Nanobody mutations against the N-terminal domain of phosphoserine phosphatase RsbU

The nanobody covered a mostly helical face of this actinomycete domain, together with the loop near its C-terminus. The surface mixed acidic side chains and arginines with hydrophobic residues.

Target sequence: MSELDDLARSYRVGFLRYLARHEESALASGYELGRSAVVEGLSLLELARVHHEVLLEALQRTPAEDLAAVATGASEFLLEVLATYDMAQRGFRPG

Starting nanobody: QVQLVETGGGLVQAGGSLRLSCAASGRNLNIRIMAWFRQAPGTEREFVALISRAGSADYADSVKGRFVISRDNDKNMAYLQMNSLKSEDTAIYYCGAHVMRRDSNGGLVYAGDYWGQGTQVTVSS

This is the structural model for those sequences.
Amino acid sequence: MSELDDLARSYRVGFLRYLARHEESALASGYELGRSAVVEGLSLLELARVHHEVLLEALQRTPAEDLAAVATGASEFLLEVLATYDMAQRGFRPG
Amino acid sequence: QVQLVETGGGLVQAGGSLRLSCAASGRNLNIRIMAWFRQAPGTEREFVALISRAGSADYADSVKGRFVISRDNDKNMAYLQMNSLKSEDTAIYYCGAHVMRRDSNGGLVYAGDYWGQGTQVTVSS
Repeated sequence: MSELDDLARSYRVGFLRYLARHEESALASGYELGRSAVVEGLSLLELARVHHEVLLEALQRTPAEDLAAVATGASEFLLEVLATYDMAQRGFRPG
Repeated sequence: QVQLVETGGGLVQAGGSLRLSCAASGRNLNIRIMAWFRQAPGTEREFVALISRAGSADYADSVKGRFVISRDNDKNMAYLQMNSLKSEDTAIYYCGAHVMRRDSNGGLVYAGDYWGQGTQVTVSS
């Protein structure tokens, strides 16, 4: 089973859980997925592909009146997944 | 506006300890990551430690086992307990934060990455 397949399954679980309940525990799972991706050197483009696939599945099952809410929640989860990756890539800037 | 202010730096003998604090100020802050970086003269900035909102911590190999990061989410504080200090730990230590805000719908929106002005730590033999 490939590293990408493991990522996709874990991403889907955390993503759908966050969309359903908007809990910090679901965001914590997203953080850990992103942290693991950074540690293992997975490409940002592979993360983006996984996000796209899971988001498309969710939107296909979503009534039209809920699309904006689902898209917003999806963005929130993605931002949590990307947090460690972003921090690791940024240099220090004096304020 | 988000401001980060580091305190607790100073001069300490090798083998000693210091505790750094980082206070974040602002309204409706949702701080996802709090982190410490350091820079000695003539070097690049170096990652020291970070901690997620849930308390998951990561450390640079050079400080692992000697430094402990923690945070208080209610006070928007992060702490760096530095033990068994060595001369090579001498640097300016900077606090950083990855910040979100809650909007009127309760959603999280990116507010930015913020950095403090730094606090000097000097380890003498």

Structures and binding effects all came from computational prediction, and none was measured. Numbering is sequential along each chain and follows no antibody scheme. Each step mutated the parent sequence, meaning the best design up to that point.

1. M100L changed a CDR3 methionine that rested against target L79. Predicted affinity stood above that of the starting sequence, and the mutation was kept. Leucine made the same contact, so the gain may have come from a less flexible side chain fitting that hydrophobic spot.

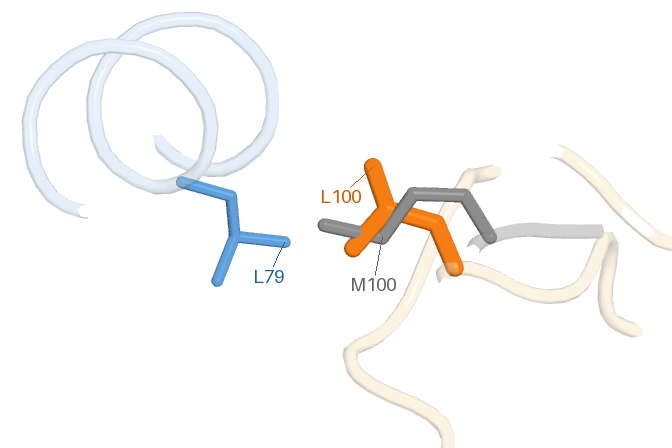
M100L beside target L79, with the old side chain in gray, the new one in orange and target residues in blue. The close-ups each come from a single predicted structure, whose polar contacts are dashed; the discussion ignores those that don't recur across predictions.

2. H98Y/G107A altered CDR3, where H98 lay against target A83 and D86, hydrogen bonding to the latter, and G107 grazed target T72 and E76. The pair was predicted to improve binding and joined the parent sequence. Y98 still packed against A83 and D86 but also reached target L79, touching it and hydrogen bonding to its backbone. A107 stayed peripheral. Tyrosine's longer reach is a plausible cause, although neither mutation was tested alone.

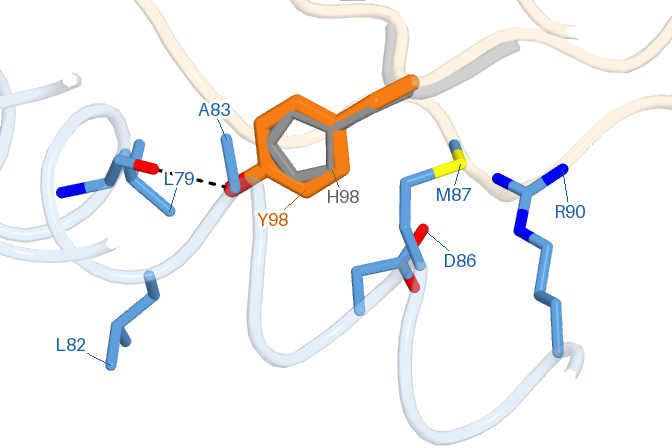
H98Y with target L79, L82, A83, D86, M87 and R90.

3. Y110V/G112Q replaced CDR3 residues that only brushed the target, Y110 at L79 and D86 and G112 at R90. The variant was a far worse predicted binder than the parent sequence. V110 hardly reached L79, Q112 found no lasting partner, and contacts elsewhere were lost, including binder L50 with target M87. Either mutation may have reshaped the loop.

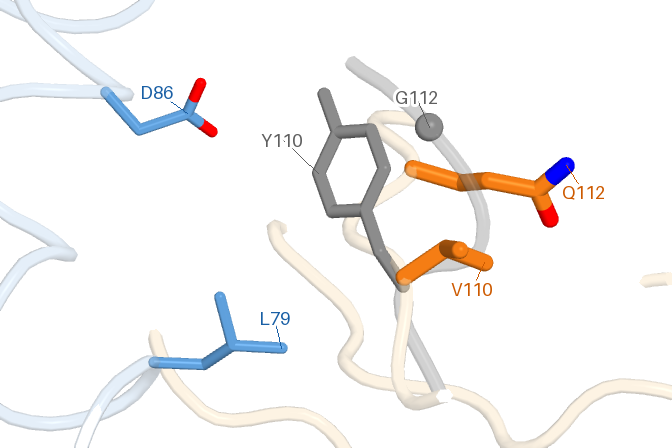
Y110V/G112Q with target L79 and D86.

4. A107N put an amide at the CDR3 position skimming target T72 and E76. Computed affinity stayed about level, and the parent sequence was retained. N107 settled against T72, but this contact at the rim apparently added little.

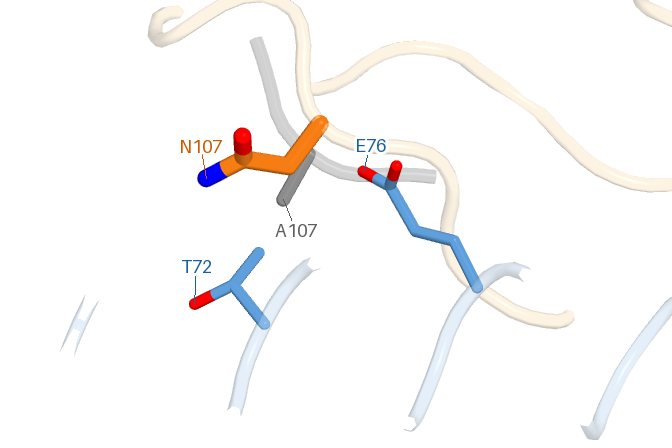
A107N with target T72 and E76.

5. L108I/Y110W changed CDR3 residue L108, which packed against target E76 and made a backbone hydrogen bond to it, and Y110, which lightly touched target L79 and D86. In the model, the pair severely impaired binding. I108 touched target S75, E76 and L79 without that hydrogen bond, W110 had no stable contact, and binder Y98 lost its hold on L79. The loop probably sat differently, through either mutation or both.

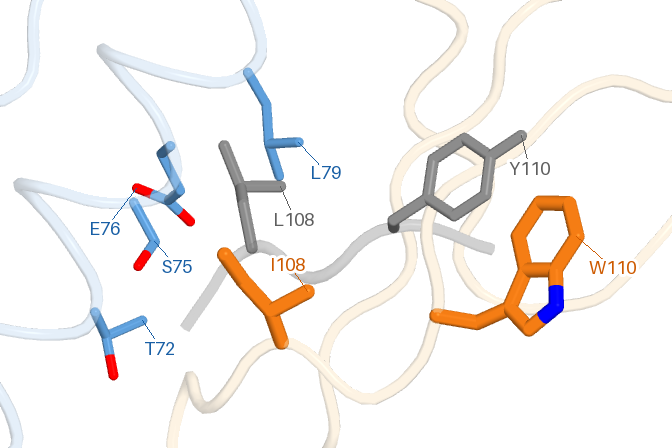
L108I/Y110W with target T72, S75, E76 and L79, the old binder superimposed on the new pose.

6. R32N/D58Q removed charges from CDR1 and CDR2. R32 had formed salt bridges with target E24 and E80, while D58 paired with target R35 and lay against target F92. The variant was predicted to bind far more weakly than the parent sequence. The model could not place it reliably, so its contacts were unknown. Lost charge pairing was a likely cause, but the shares of the mutations could not be separated.

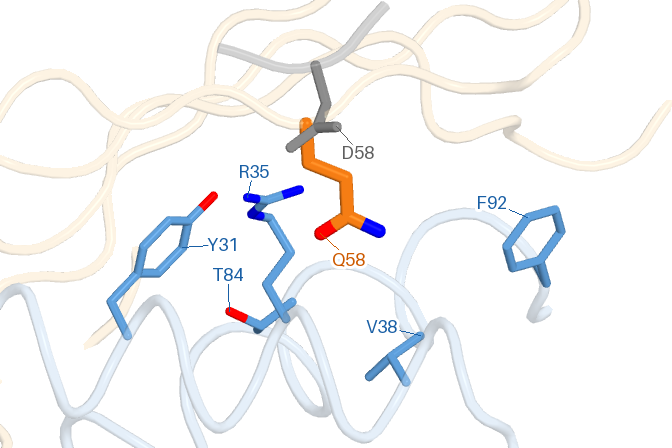
D58Q with target Y31, R35, V38, T84 and F92.

7. S56W replaced a CDR2 serine hydrogen bonded to target E32. Predicted affinity fell far below that of the parent sequence, and no dependable binding arrangement emerged. The site probably suits a small hydroxyl group and has little room for an indole ring.

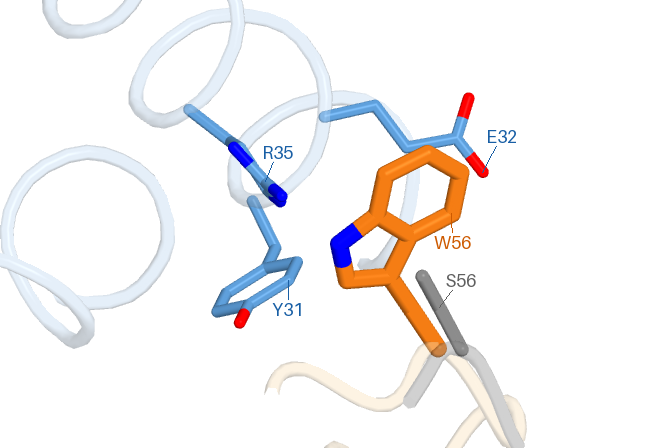
S56W with target Y31, E32 and R35.

8. V109W enlarged a CDR3 residue in marginal contact with target L79. The mutation appeared to weaken modelled binding greatly. W109 did pack on L79, but the nanobody shifted, and its framework residues F37 and F47 lost their contacts with target R90, G91 and F92. Accommodating the ring seemed to cost more than the local contact returned.

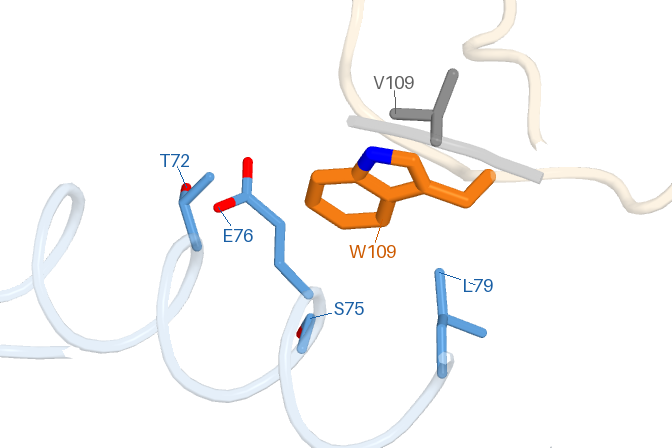
V109W with target T72, S75, E76 and L79.

9. A97E introduced an acid at the base of CDR3, where A97 made a backbone hydrogen bond to target R90. This variant was a much poorer predicted binder than the parent sequence. E97 held no consistent target contact, despite the nearby arginine, and binder Y98 stopped packing on target L79 and D86. A longer, charged side chain may have disturbed the base of the loop.

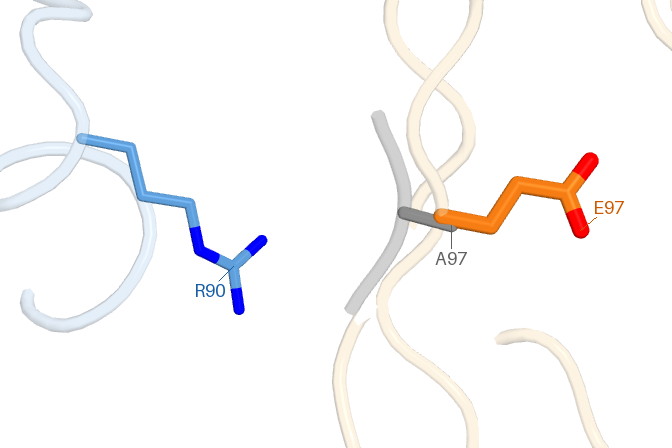
A97E with target R90.

10. A35M lengthened a CDR1 residue that just reached target M87. Computed affinity stood far below that of the parent sequence. M35 packed against M87, while binder A97 and Y114 lost backbone hydrogen bonds to target R90 and binder Y98 stopped packing on target L79. The extra bulk probably crowded the area around M87.

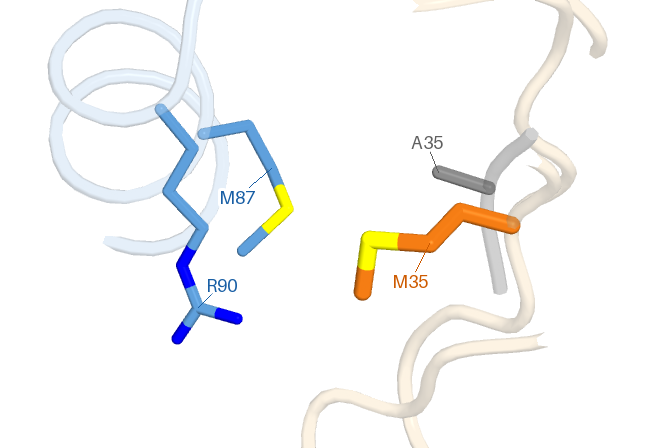
A35M with target M87 and R90.

11. R32K kept the positive charge of the CDR1 residue that bridged target E24 and E80. It was predicted to impair binding severely, and the model found no trustworthy placement. Charge alone therefore seemed insufficient. Arginine's longer reach and broad guanidinium group may be needed to engage both glutamates.

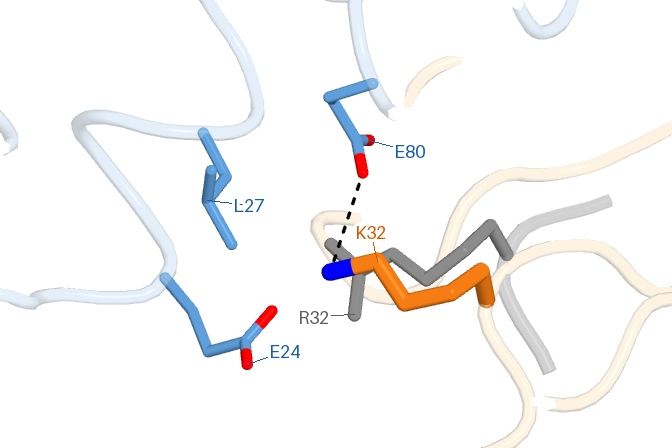
R32K with target E24, L27 and E80.

12. S52N/R53K altered CDR2, where S52 sat against target Y31 and R53 formed a salt bridge with target E24. The variant was a far weaker binder than the parent sequence in the prediction. N52 only skimmed target A28 and Y31, K53 touched E24 without a salt bridge, and the nanobody moved on the target. Asparagine may have fitted poorly beside Y31, but it was not tested alone.

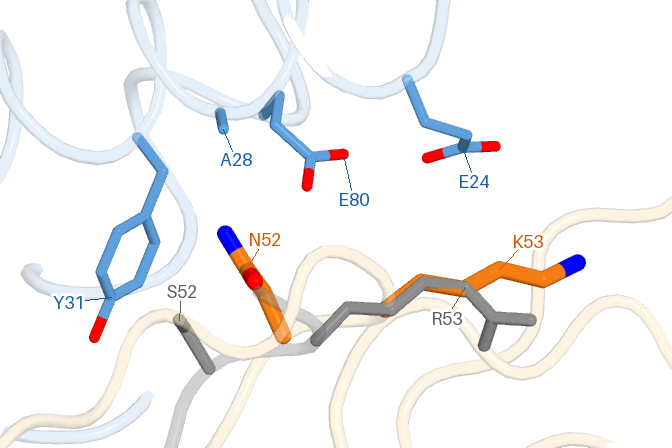
S52N/R53K with target E24, A28, Y31 and E80.

13. D58N neutralized the CDR2 aspartate that paired with target R35 and touched target F92. Predicted affinity dropped below that of the parent sequence. N58 made only glancing contact with target Y31, R35 and F92. Because the amide is nearly the same size as the acid, the missing charge was the likeliest explanation.

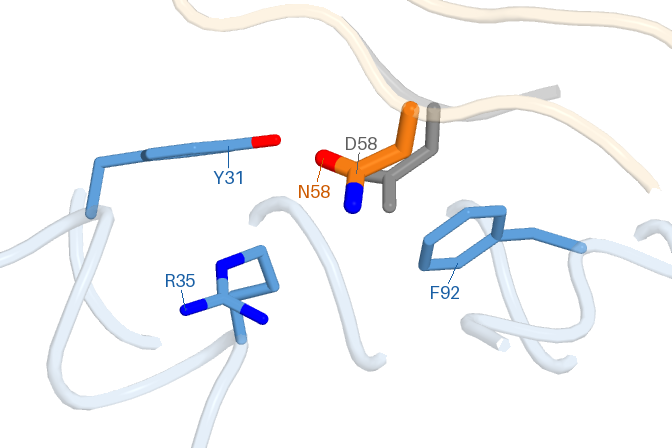
D58N with target Y31, R35 and F92.

14. D113T changed a CDR3 aspartate that lay against target R90 and close to the like charge of target D86. The mutation improved predicted binding and was carried forward. T113 hydrogen bonded to D86 and still packed on R90, and binder Y110 settled on target L79. Exchanging repulsion for a hydrogen bond apparently outweighed the loss of backbone bonds from binder A97 and Y114 to R90 and of binder Y98 packing on L79.

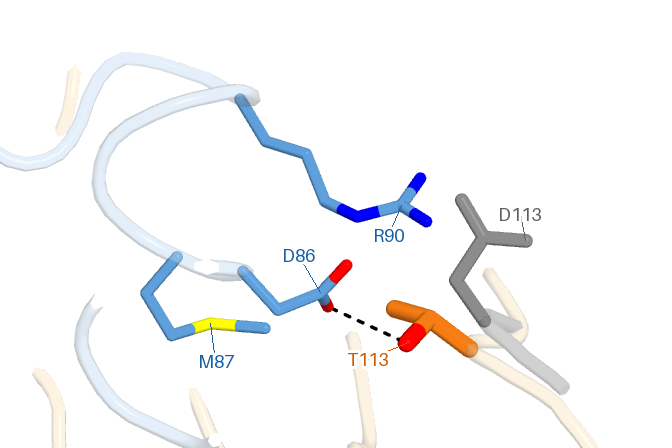
D113T with target D86, M87 and R90.

15. T113I removed the hydroxyl from this CDR3 residue, which bonded to target D86 and touched target R90. The variant was a worse computed binder than the parent sequence. I113 packed against both residues but made no hydrogen bond, suggesting that threonine's hydroxyl contributed beyond simply removing the negative charge.

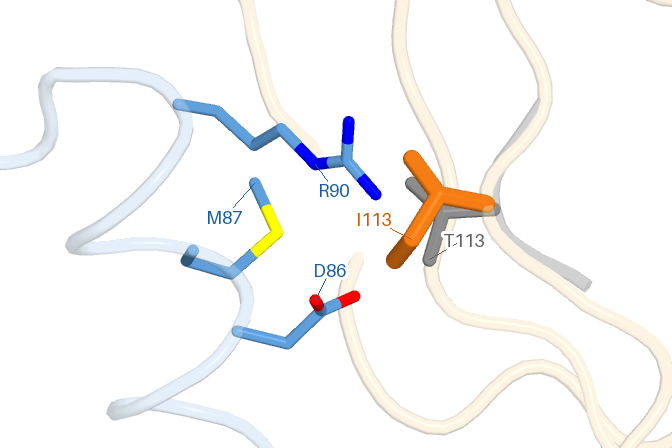
T113I with target D86, M87 and R90.

16. L50F put an aromatic ring in CDR2, where leucine nestled against target M87 and F92. Predicted affinity stood below that of the parent sequence. F50 contacted target R35, T84 and M87 but left F92, as did binder D58, and binder F37 came away from target R90. The larger ring probably unsettled the fit against the target's C-terminal end.

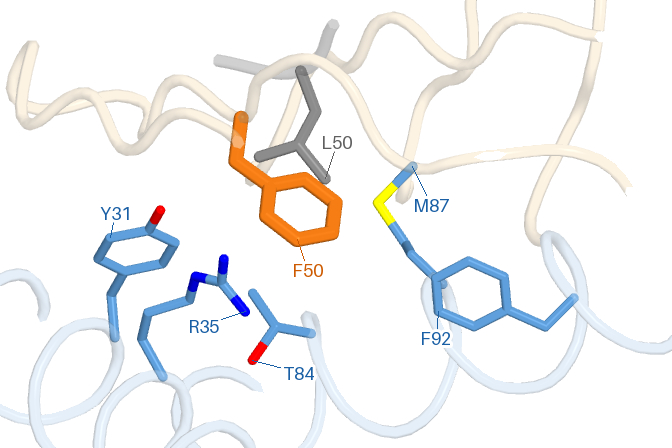
L50F with target Y31, R35, T84, M87 and F92.

17. R53N replaced the CDR2 arginine salt-bridged to target E24. It appeared to have little effect on modelled binding and was not adopted. N53 hydrogen bonded to E24, so a neutral polar contact seemed adequate here.

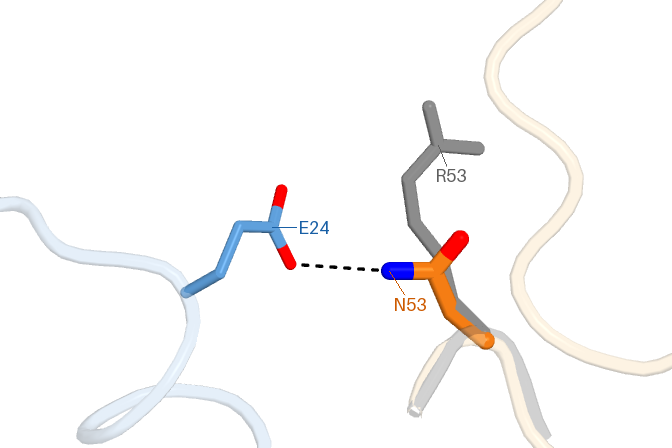
R53N with target E24.

18. S56N/D58R changed the CDR2 residues that hydrogen bonded to target E32 and paired with target R35, respectively. The variant was predicted to bind far worse than the parent sequence. N56 lost the hydrogen bond, and R58 gained a salt bridge to E32 but lay close to the positive R35. Repulsion there would agree with the D58N result, although S56N may also have contributed.

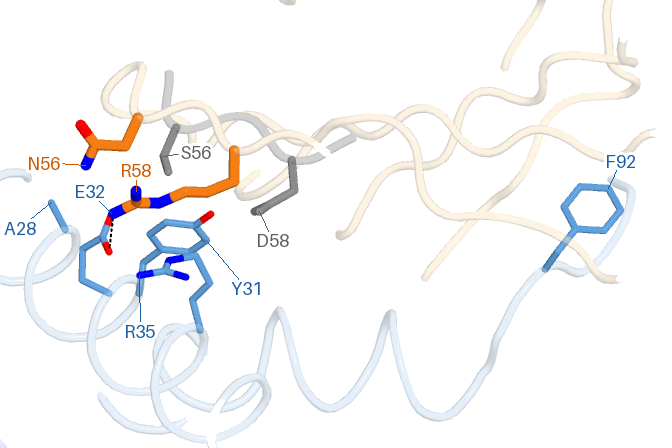
S56N/D58R with target A28, Y31, E32, R35 and F92.

19. A107M extended the CDR3 alanine that grazed target T72 and E76. Computed affinity remained roughly level, and the parent sequence was unchanged. M107 packed on T72, as asparagine had, which suggested a tolerant position with little to gain.

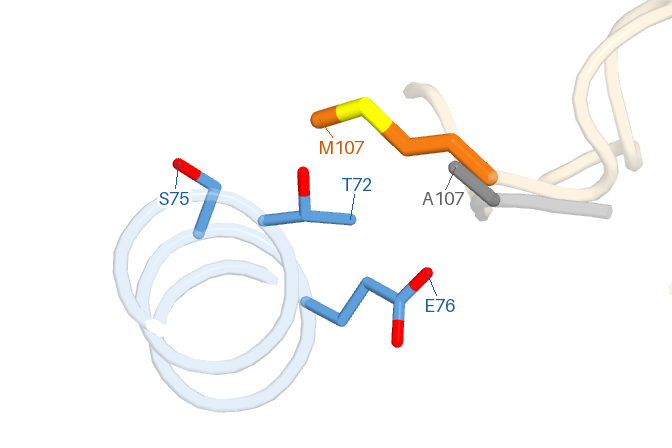
A107M with target T72, S75 and E76.

The best design was the one from step 14, carrying H98Y/M100L/G107A/D113T. It was predicted to bind far better than the starting nanobody, with a confidently modelled interface.

Final nanobody: QVQLVETGGGLVQAGGSLRLSCAASGRNLNIRIMAWFRQAPGTEREFVALISRAGSADYADSVKGRFVISRDNDKNMAYLQMNSLKSEDTAIYYCGAYVLRRDSNGALVYAGTYWGQGTQVTVSS

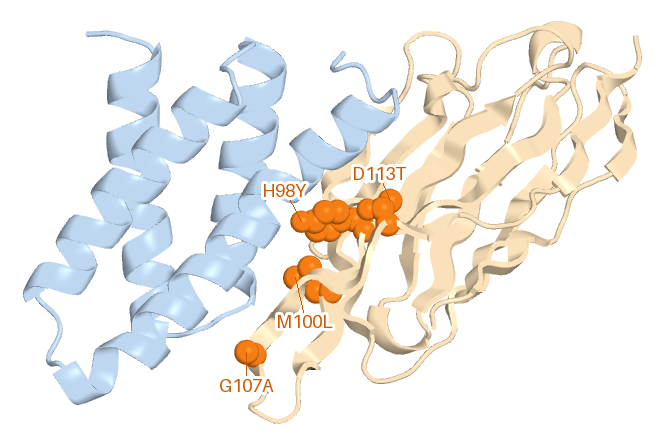
The final complex, with the target in pale blue, the binder in pale orange and side chains that differ from the start as orange spheres.

Overall, the predictions favored a binder with specific partners for the target's charges: arginine at binder position 32 for target E24 and E80, aspartate at 58 for target R35, serine at 56 for target E32, and threonine at 113 for target D86. On the hydrophobic side, they favored leucine at 100 against target L79 and at 50 against target M87 and F92, with small alanines retained at 35 and 97. Tyrosine at 98 was favored only as part of a pair. Binder I33 on target Y31, A83 and M87, and framework F37, F47 and W115 along target R90 to F92, also supported the modelled interface but were never varied.

Binder positions 53 and 107 tolerated the single mutations tried. The predictions argued against lysine at 32, loss of the acid at 58, like charges facing target R35 or D86, and extra bulk at 35, 50, 56, 97 or 109, even where a larger side chain made a new contact.